A tyrosine on one of the target's helices offered a binder two things at once: an aromatic ring to lean against and a hydroxyl for hydrogen bonding. The target was an HPF/RaiA family ribosome-associated protein from Mycoplasmoides, or possibly one domain of it, and the binder was a nanobody.

Target sequence: MTNLNLQIRWKNMDKDVLAEEYFYNKITKLLDFNFVNVDEKFKAEITYYAKSNKYKSSLSFAIKGRPDVHAKSNEYSNLQHSINELVEKTLDQLRRIKTQFKNN

Starting nanobody: DVQLVESGGGLVQPGGSLRLSCAYSGSIDSILAMDWYRQAPGKERELVAGIYVWNSINADSTNYADSVKGRFTISRDSAKNTVYLQMNSLKPEDTAVYYCNAYRLIRGRIYRYWGQGTQVTVSS

Co-folded model of the target and the binder:
């Protein structure tokens, strides 16, 4: 049974229950990559910037036999948009890594 | 834990229809989402359709692979603890083993469960 242990840190803001639910739903697709090291904790941070009224999200986690994956979104006024971009950037990195394993 | 049992697969002619069922049981209160995946011979398993069930204030939401949009419909009957995949206008390229999967969320951990699969064959 595969599991993903995710910790989300909310910086300069209170936890947003709907955004948290959305993030968990979007991140399930990382489990489609068998080289993701699920034995280690996945760490995310969501930061609110009051001056610009914008959000930024980040994610880091381990993969088997390689340095950790790190991804960040740009700043967006819409938090779900930040999360969407973060997850897509993460999936793009994982797809490139998958191609590297396949070619080796 | 969660148990998933698929049914409804079979042999059908092109243009035909099938309805797949995935009955889920066990520790179901924490189910976050459920998906249908498929795997054709020699291909990687791919997402077909998903339904998000864990939602603080909203009804279920759905998504589809581009190759099945407009032909397939995912739905859930919470009273029967069953997720359905209605497959219309079936094509030979839809031939695959179809798998139900579920995700549970418990204290920041996402757990993934698979059914055993049901074969769908679209052939003349």
């Amino acid at each position: 049974m595969t599991n993903l242990n995710l910790q989300i840190r909310w910086k300069n803001m209170d936890k947003d229950v709907l955004a948290e639910e959305y993030f968990y739903n979007k991140i399930t697709k990382l489990l489609d990559f068998n080289f993701v090291n699920v034995d280690e904790k996945f760490k995310a941070e969501i930061t609110y910037y009051a001056k610009s009224n914008k959000y930024k999200s980040s994610l880091s986690f381990a993969i088997k036999g390689r340095p950790d994956v790190h991804a960040k979104s740009n700043e967006y006024s819409n938090l779900q948009h930040s999360i969407n971009e973060l997850v897509e950037k993460t999936l793009d990195q994982l797809r490139r890594i998958k191609t590297q394993f396949k070619n080796n | 834990d969660v148990q998933l049992v698929e049914s409804g697969g079979g042999l059908v002619q092109p243009g035909g229809s099938l309805r797949l069922s995935c009955a889920y049981s066990g520790s179901i209160d924490s189910i976050l989402a459920m998906d249908w995946y498929r795997q054709a011979p020699g291909k990687e398993r791919e997402l077909v359709a998903g339904i998000y069930v864990w939602n603080s204030i909203n009804a279920d939401s759905t998504n589809y692979a581009d190759s099945v949009k407009g032909r397939f419909t995912i739905s859930r009957d919470s009273a029967k603890n069953t997720v359905y995949l209605q497959m219309n206008s079936l094509k030979p390229e839809d031939t695959a083993v179809y798998y139900c999967n579920a995700y549970r969320l418990i204290r920041g951990r996402i757990y993934r469960y698979w059914g055993q699969g049901t074969q769908v064959t679209v052939s003349s």

That tyrosine was Tyr24, with both chains numbered sequentially rather than by an antibody scheme. The nanobody's CDR1 and CDR2 loops lay against its helix, while CDR3 also paired with a target strand.

Every structure, and every verdict on whether binding rose, fell or held, came from computation rather than measurement. Each design was compared with the best so far, the parent sequence. Mutations were always in the nanobody, and the partners named for them belong to the target.

## Positions 32 and 56

The first design changed leucine 32 to tyrosine in CDR1 and serine 56 to histidine in CDR2. The leucine had rested on Tyr24 and Asn25, and the serine had a backbone hydrogen bond with Glu21. Computed binding went down sharply, and no reliable complex emerged. Either larger ring may have crowded the helix.

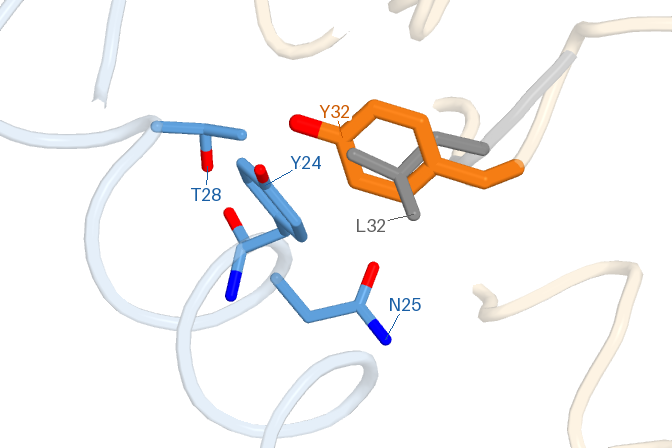
Leucine 32 to tyrosine on the parent's pose, with the old side chain gray, the new one orange and target Tyr24, Asn25 and Thr28 blue. Each close-up shows one of several predicted models, with close polar atoms joined by dashes; some don't hold up in repeat predictions, and the text doesn't count them.

## Positions 55, 105 and 109

Next came asparagine 55 to threonine in CDR2, with leucine 105 to threonine and arginine 109 to lysine in CDR3. Asn55 had a backbone hydrogen bond with Glu21, Leu105 lay against Tyr24, and Arg109 hydrogen-bonded to Asn3 and touched Asn5. The predicted effect was strongly negative. The pose became uncertain, perhaps partly because threonine would cover less of Tyr24.

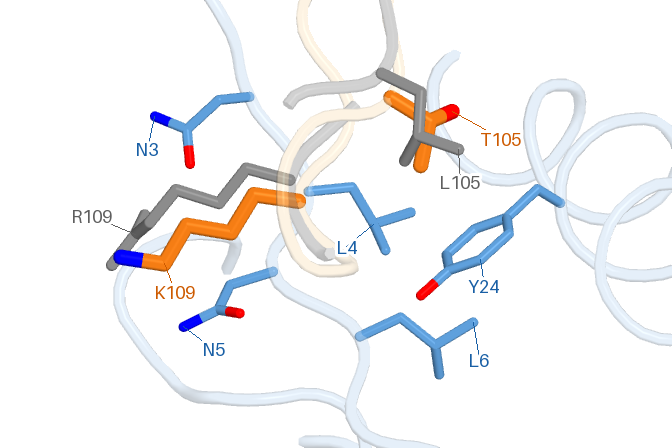
Arginine 109 to lysine and leucine 105 to threonine on the parent's pose, near target Asn3, Asn5 and Tyr24.

## Positions 54 and 57

In CDR2, tryptophan 54 to leucine replaced a ring lying on Glu21, and isoleucine 57 to arginine replaced a residue with no consistent partner. The design was expected to be a stronger binder and became the parent sequence.

Leu54 only grazed Glu21 and Asn25, but Arg57 reached Leu18, and the nanobody's framework Leu47 settled against Lys29. Arginine's long, partly hydrocarbon side chain plausibly suited a patch combining a leucine and an acid, though neither mutation was tested alone.

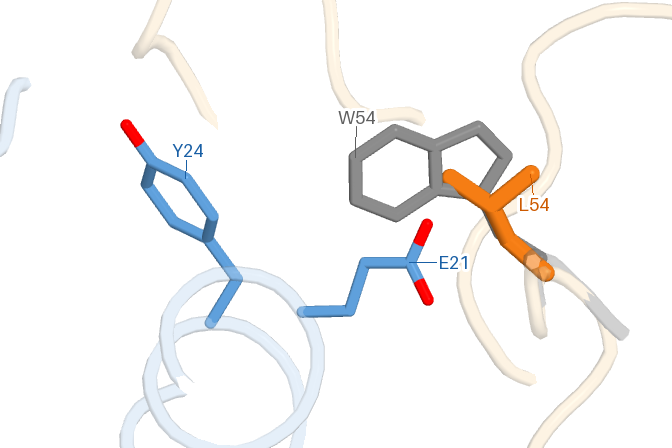
Tryptophan 54 to leucine, beside target Glu21 and Tyr24.

## Positions 55 and 109

Asparagine 55 to glycine was paired with arginine 109 to valine. Asn55 now just brushed Glu21, while Arg109 still held Asn3 and Asn5. By the model, this design was far less likely to bind. It could not be placed reliably, leaving no contacts to explain why.

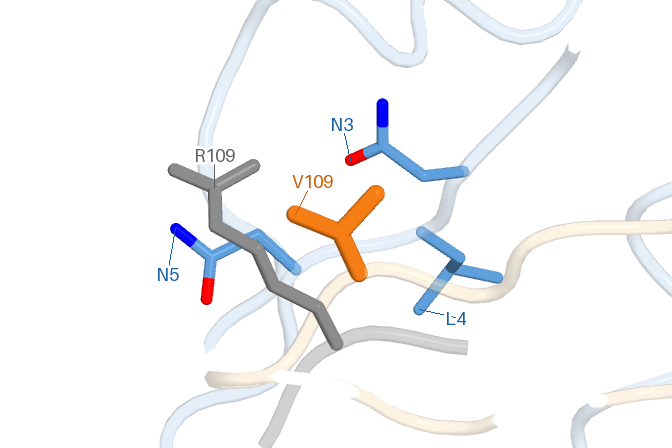
Arginine 109 to valine on the parent's pose, beside target Asn3, Leu4 and Asn5.

## Positions 56 and 103

This design combined serine 56 to alanine with tyrosine 103 to isoleucine in CDR3. The serine had hydrogen-bonded to Glu21, and the tyrosine had covered Thr28 and Leu31. The pair was predicted to be highly deleterious, with no trustworthy pose. Losing a hydroxyl at one site and a broad ring at the other could each have mattered.

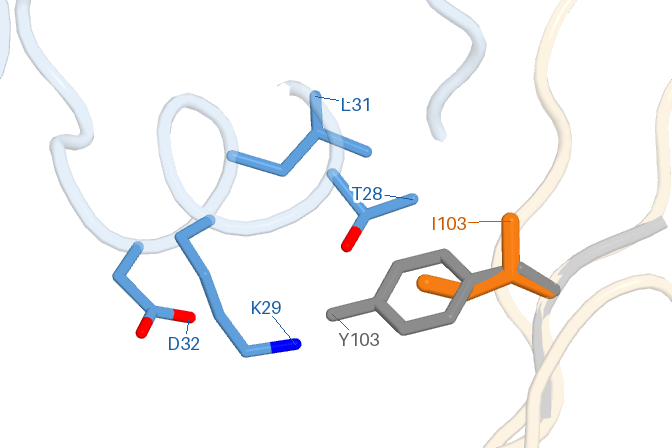
Tyrosine 103 to isoleucine on the parent's pose, near target Thr28, Leu31 and Asp32.

## Positions 32 and 111

Leucine 32 to glutamine altered the contact with Tyr24 and Asn25, while tyrosine 111 to valine removed a CDR3 ring lying on Met1 and Asn3. Computed binding fell steeply, and the docking was unresolved. A polar amide may have suited Tyr24 poorly, and valine may have been too short.

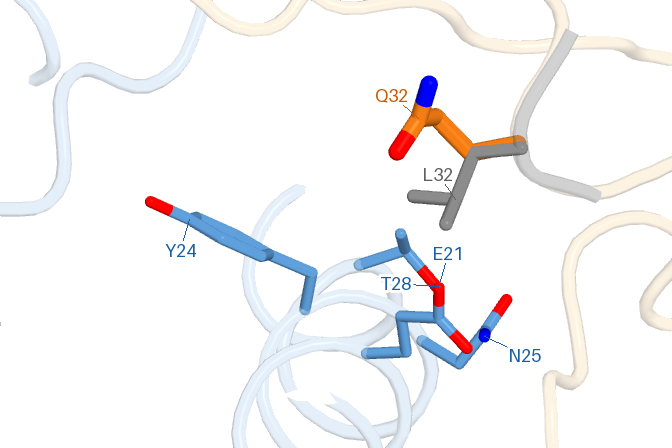
Leucine 32 to glutamine on the parent's pose, near target Tyr24 and Asn25.

## Positions 32, 111 and 113

Those contacts were changed again by leucine 32 to methionine and tyrosine 111 to asparagine, joined by tyrosine 113 to valine, whose CDR3 ring had also touched Met1. A much weaker binder was expected, and no convincing arrangement appeared. Methionine kept position 32 hydrophobic, so removing both rings from Met1 was a plausible, unproven cause.

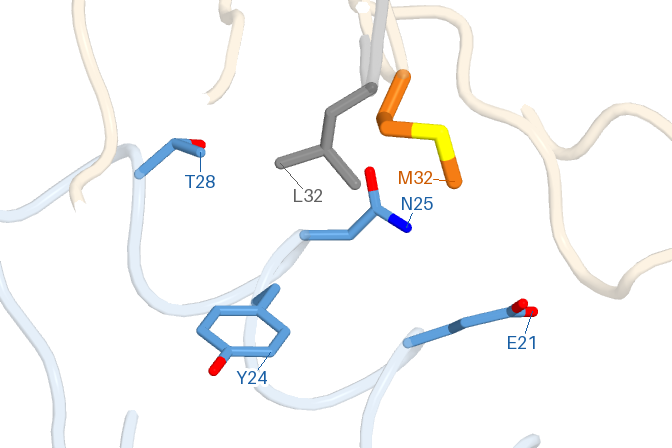
Leucine 32 to methionine on the parent's pose, near target Tyr24, Asn25 and Thr28.

## Positions 33, 108 and 109

Alanine 33 to asparagine in CDR1 came with glycine 108 to asparagine and arginine 109 to valine in CDR3. The alanine had skimmed Asn25, the glycine had paired backbones with Leu6, and the arginine had contacted Asn3 and Asn5. Computed binding went up, and all three were carried forward.

Asn33 lay against Asn25 and hydrogen-bonded to its backbone and to Thr28. Asn108 kept the Leu6 pairing and added a hydrogen bond to Tyr24. Val109, a good strand former, rested on Asn3 and Asn5. The new polar contacts probably helped, and valine's earlier setback evidently depended on its context.

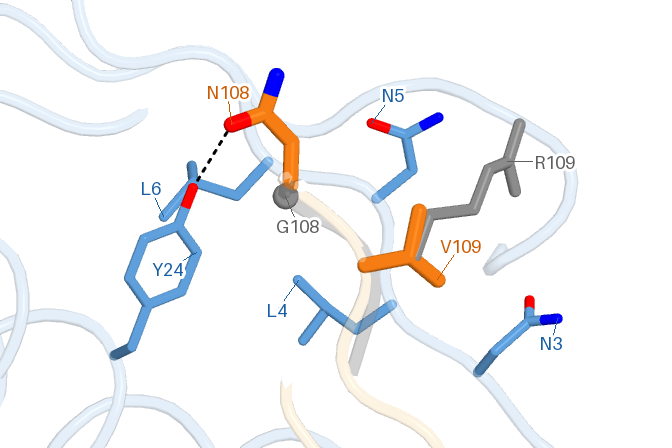
Glycine 108 to asparagine and arginine 109 to valine, beside target Asn3, Asn5, Leu6 and Tyr24.

## Positions 52, 58 and 108

Tyrosine 52 to proline and asparagine 58 to valine, both in CDR2, accompanied asparagine 108 to isoleucine. Tyr52 had leaned on Asn25, Asn58 had no regular partner, and Asn108 bonded to Leu6 and Tyr24. The predicted effect was heavily negative, without a dependable structure. Proline may have distorted CDR2, and isoleucine's side chain could not hydrogen-bond to Tyr24.

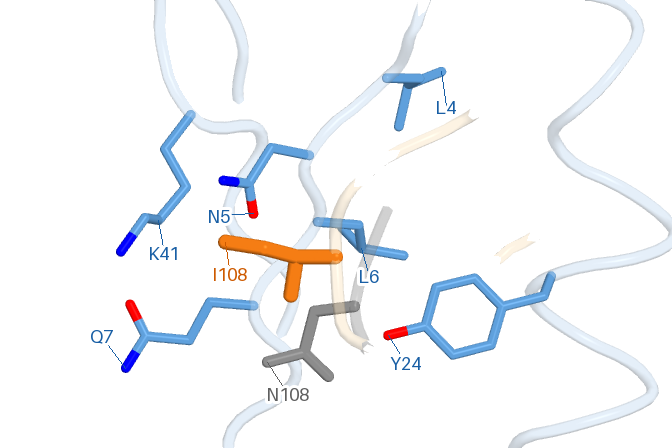
Asparagine 108 to isoleucine on the parent's pose, near target Leu6 and Tyr24.

## Positions 105 and 108

Leucine 105 to alanine and asparagine 108 to glutamine changed two neighbors of Tyr24, one packed against it and one hydrogen-bonded. The model rated binding far less likely and settled on no clear pose. Alanine probably left a gap, while glutamine's extra carbon may have misplaced the amide.

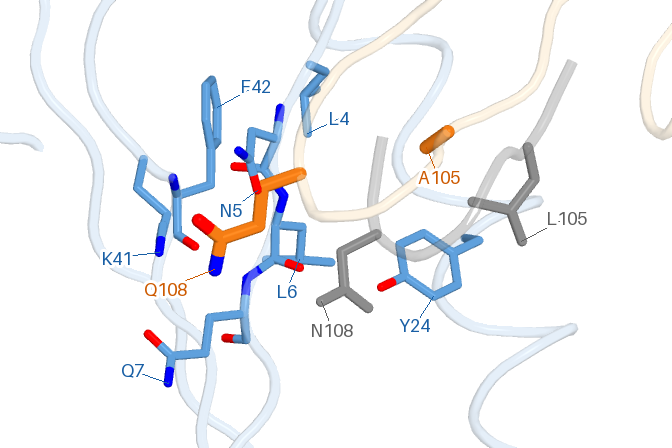
Asparagine 108 to glutamine and leucine 105 to alanine on the parent's pose, near target Leu6 and Tyr24.

## Positions 56 and 103 again

Here the mutations were serine 56 to lysine and tyrosine 103 to asparagine. The serine had touched Leu18 and hydrogen-bonded to Glu21, and the tyrosine had spanned Thr28 and Leu31. Together they were predicted to be severely deleterious.

Lys56 found no lasting partner, despite the nearby acid, and Asn103 kept only Thr28. The nanobody's Tyr52 and Leu54 gained contacts with Glu21, apparently too little to offset those losses.

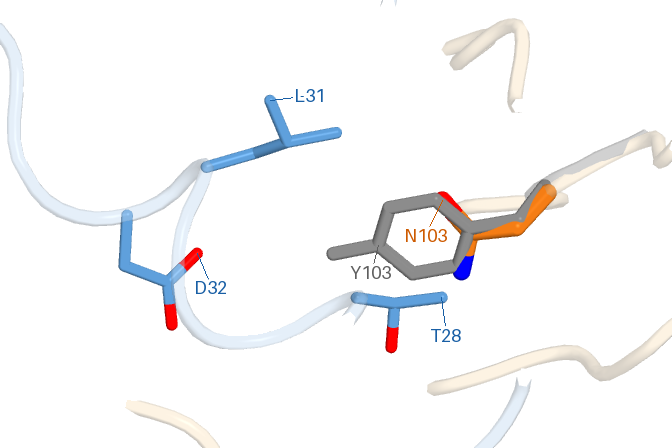
Tyrosine 103 to asparagine, near target Thr28, Leu31 and Asp32.

## Positions 52 and 105

Tyrosine 52 to arginine and leucine 105 to glutamate put charges where side chains had rested on Asn25 and Tyr24, respectively. Computed binding dropped a long way, leaving the geometry undetermined. Arginine may have been repelled by the target's Lys26 and Lys29, and glutamate was probably a poor cover for a ring.

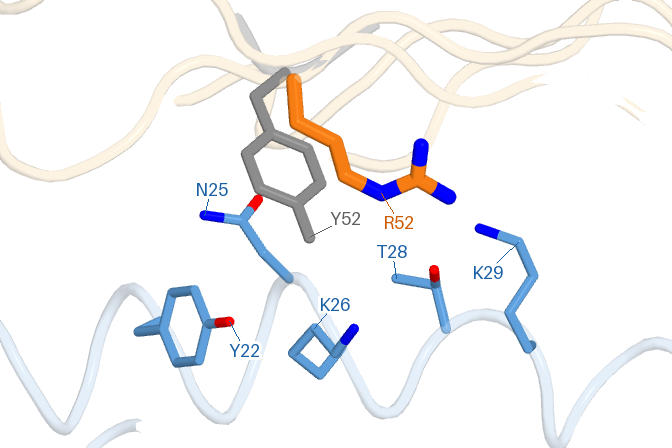
Tyrosine 52 to arginine on the parent's pose, near target Asn25, Lys26 and Lys29.

## Positions 55 and 107

Asparagine 55 to glycine returned, now with arginine 107 to glycine in CDR3. The old side chains had only glanced off Glu21 and Tyr24, respectively. This pair was predicted to be beneficial and entered the parent sequence.

The glycines made little contact themselves. Elsewhere in the nanobody, Leu54 packed against Glu21, Arg57 formed a salt bridge with it, and Asn58 met Tyr22, although Arg112 stopped packing against Leu31. Glycine's flexibility may have let the loops settle. Both mutations from the fourth design had now been accepted in other company.

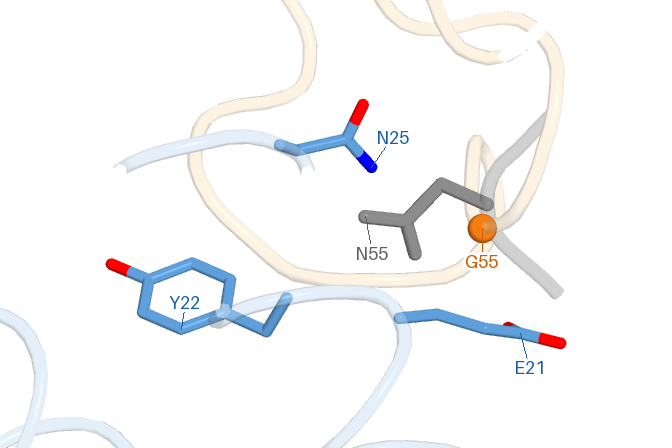
Asparagine 55 to glycine, near target Glu21, Tyr22 and Asn25.

## Positions 54 and 105

Leucine 54 to serine was tried with leucine 105 to tryptophan. Leu54 had touched Glu21 and made a backbone hydrogen bond with Asn25, while Leu105 lay on Tyr24. The design was expected to bind far more weakly and lacked a credible pose. Smaller, charged and now bulkier replacements at 105 had all fared badly, suggesting a close fit, though none was tested alone.

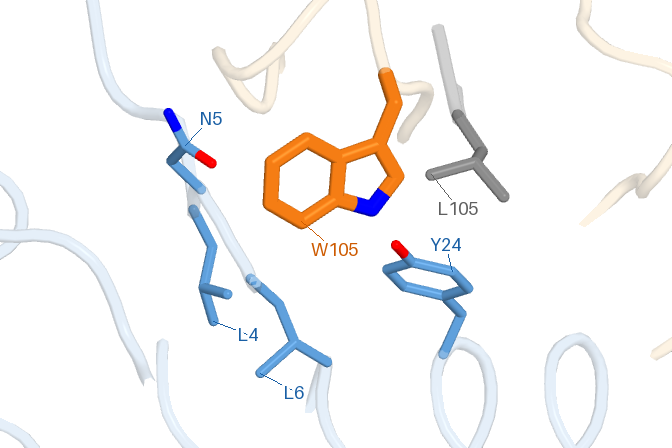
Leucine 105 to tryptophan on the parent's pose, near target Leu6 and Tyr24.

## Positions 108 and 110

Asparagine 108 to arginine and isoleucine 110 to threonine changed CDR3 residues whose backbones paired with Leu6 and Leu4. Both side chains had met Tyr24, and the isoleucine also touched Thr28. The predicted effect was large and negative, with no secure placement. Arginine may have been too long, and threonine too small and polar.

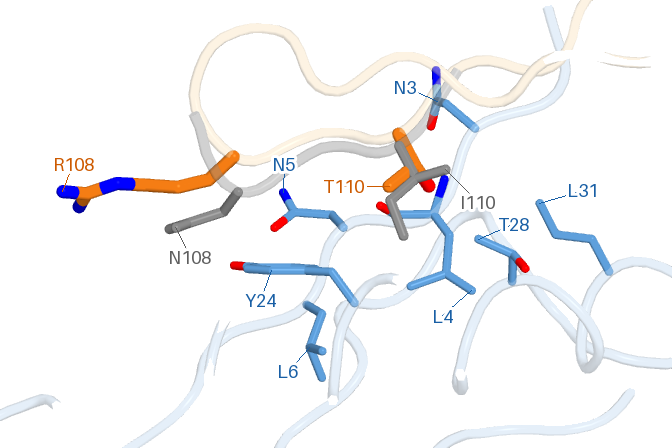
Asparagine 108 to arginine and isoleucine 110 to threonine on the parent's pose, near target Leu4, Leu6, Tyr24 and Thr28.

## Positions 54, 58 and 103

This design carried leucine 54 to serine, asparagine 58 to histidine and tyrosine 103 to tryptophan. Leu54 had contacted Glu21 and Asn25, Asn58 had touched Tyr22 and hydrogen-bonded to Gln80, and Tyr103 had covered Thr28 and Leu31. Computed binding went down markedly.

Trp103 kept both partners and Ser54 hydrogen-bonded to Glu21, but His58 disengaged. The nanobody also lost Asn33's bond to Asn25, Tyr52's contact with Tyr22 and Arg57's with Leu18. That pattern pointed more toward CDR2 than toward the tryptophan.

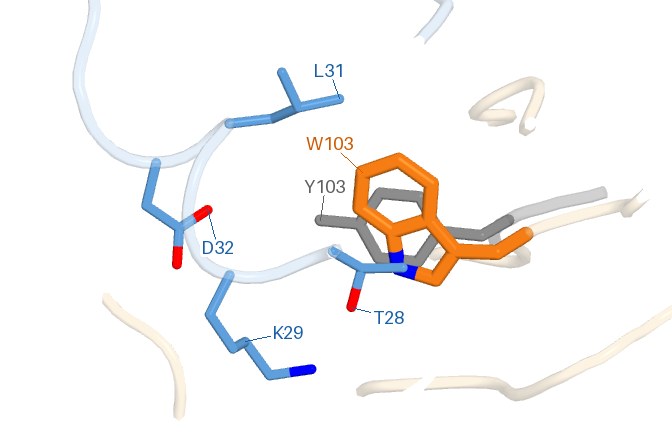
Tyrosine 103 to tryptophan, near target Thr28, Leu31 and Asp32.

## Positions 35 and 52

Aspartate 35 to glutamate lengthened a CDR1 acid salt-bridged to Lys29, and tyrosine 52 to glycine removed a ring lying on Tyr22 and Asn25. Binding became much less likely, by the model, and the complex was poorly defined. The missing ring or a displaced charge could have been responsible.

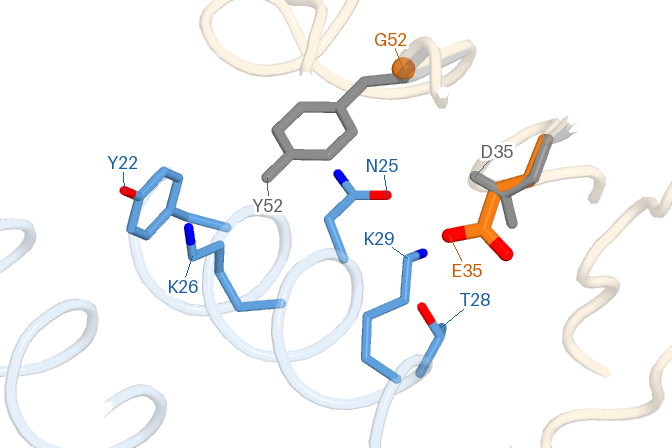
Tyrosine 52 to glycine and aspartate 35 to glutamate on the parent's pose, near target Tyr22, Asn25 and Lys29.

## Positions 54, 58 and 103 again

Leucine 54 to tryptophan restored the starting residue beside Glu21 and Asn25. With it came asparagine 58 to serine, where the amide had met Tyr22 and Gln80, and tyrosine 103 to methionine, where the ring had covered Thr28 and Leu31. The combination was predicted to be strongly deleterious. No firm pose was available to explain it, though serine may have fallen short of Gln80.

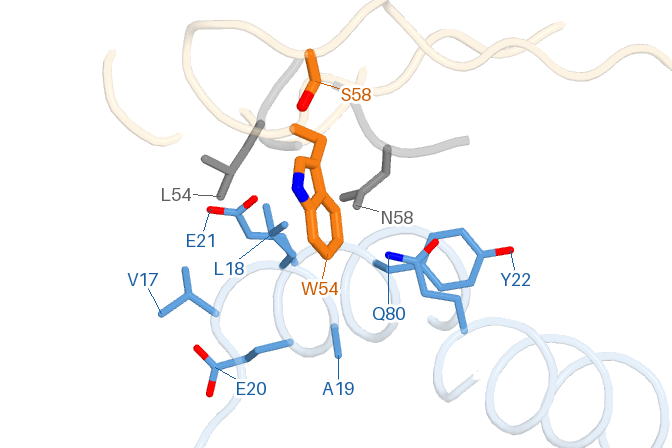
Leucine 54 to tryptophan and asparagine 58 to serine on the parent's pose, near target Leu18, Glu21, Tyr22 and Gln80.

## What the target wanted

The best design was the thirteenth, carrying Asn33, Leu54, Gly55, Arg57, Gly107, Asn108 and Val109. It had a confidently modelled interface and was expected to be a far stronger binder than the start.

Final nanobody: DVQLVESGGGLVQPGGSLRLSCAYSGSIDSILNMDWYRQAPGKERELVAGIYVLGSRNADSTNYADSVKGRFTISRDSAKNTVYLQMNSLKPEDTAVYYCNAYRLIGNVIYRYWGQGTQVTVSS

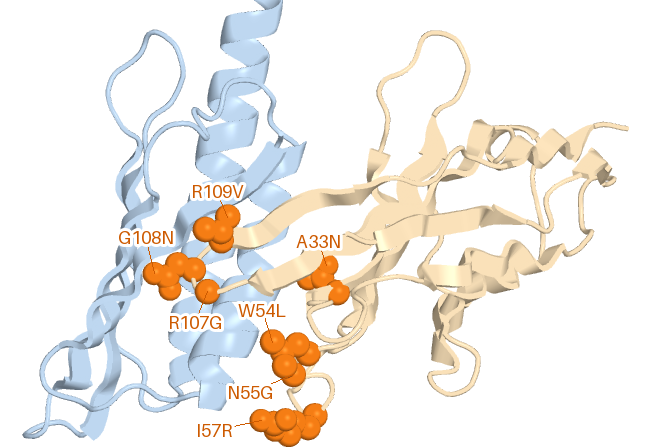
The final complex, with the target pale blue, the nanobody pale orange and side chains that differ from the start as orange spheres.

The predictions favored surrounding the target's Tyr24 with medium-sized hydrophobic side chains, the nanobody's Leu32, Leu105 and Ile110, plus a short hydrogen-bonding amide at 108. They kept CDR3's backbone paired with target Leu4 and Leu6, with valine at 109 and aromatic rings at 103, over Thr28 and Leu31, and at 111, over Met1 and Asn3.

Along the helix, they favored the nanobody's Asn33, Tyr52 and Leu54 around target Asn25, an amide at 58 reaching Tyr22 and Gln80, and glycines at the lightly engaged positions 55 and 107. Charges were complementary: nanobody Asp35, Glu44 and Asp60 met target Lys29, Lys98 and Lys26, while nanobody Arg57 and Arg112 met target Glu21 and Asp32.

They disfavored designs that shrank, enlarged or charged the hydrophobic residues around Tyr24, removed the rings at 52, 103 or 111, or replaced Ser56 or Asn58. Because mutations always came in groups, these were preferences among combinations, and a mutation rejected in one could still belong in another.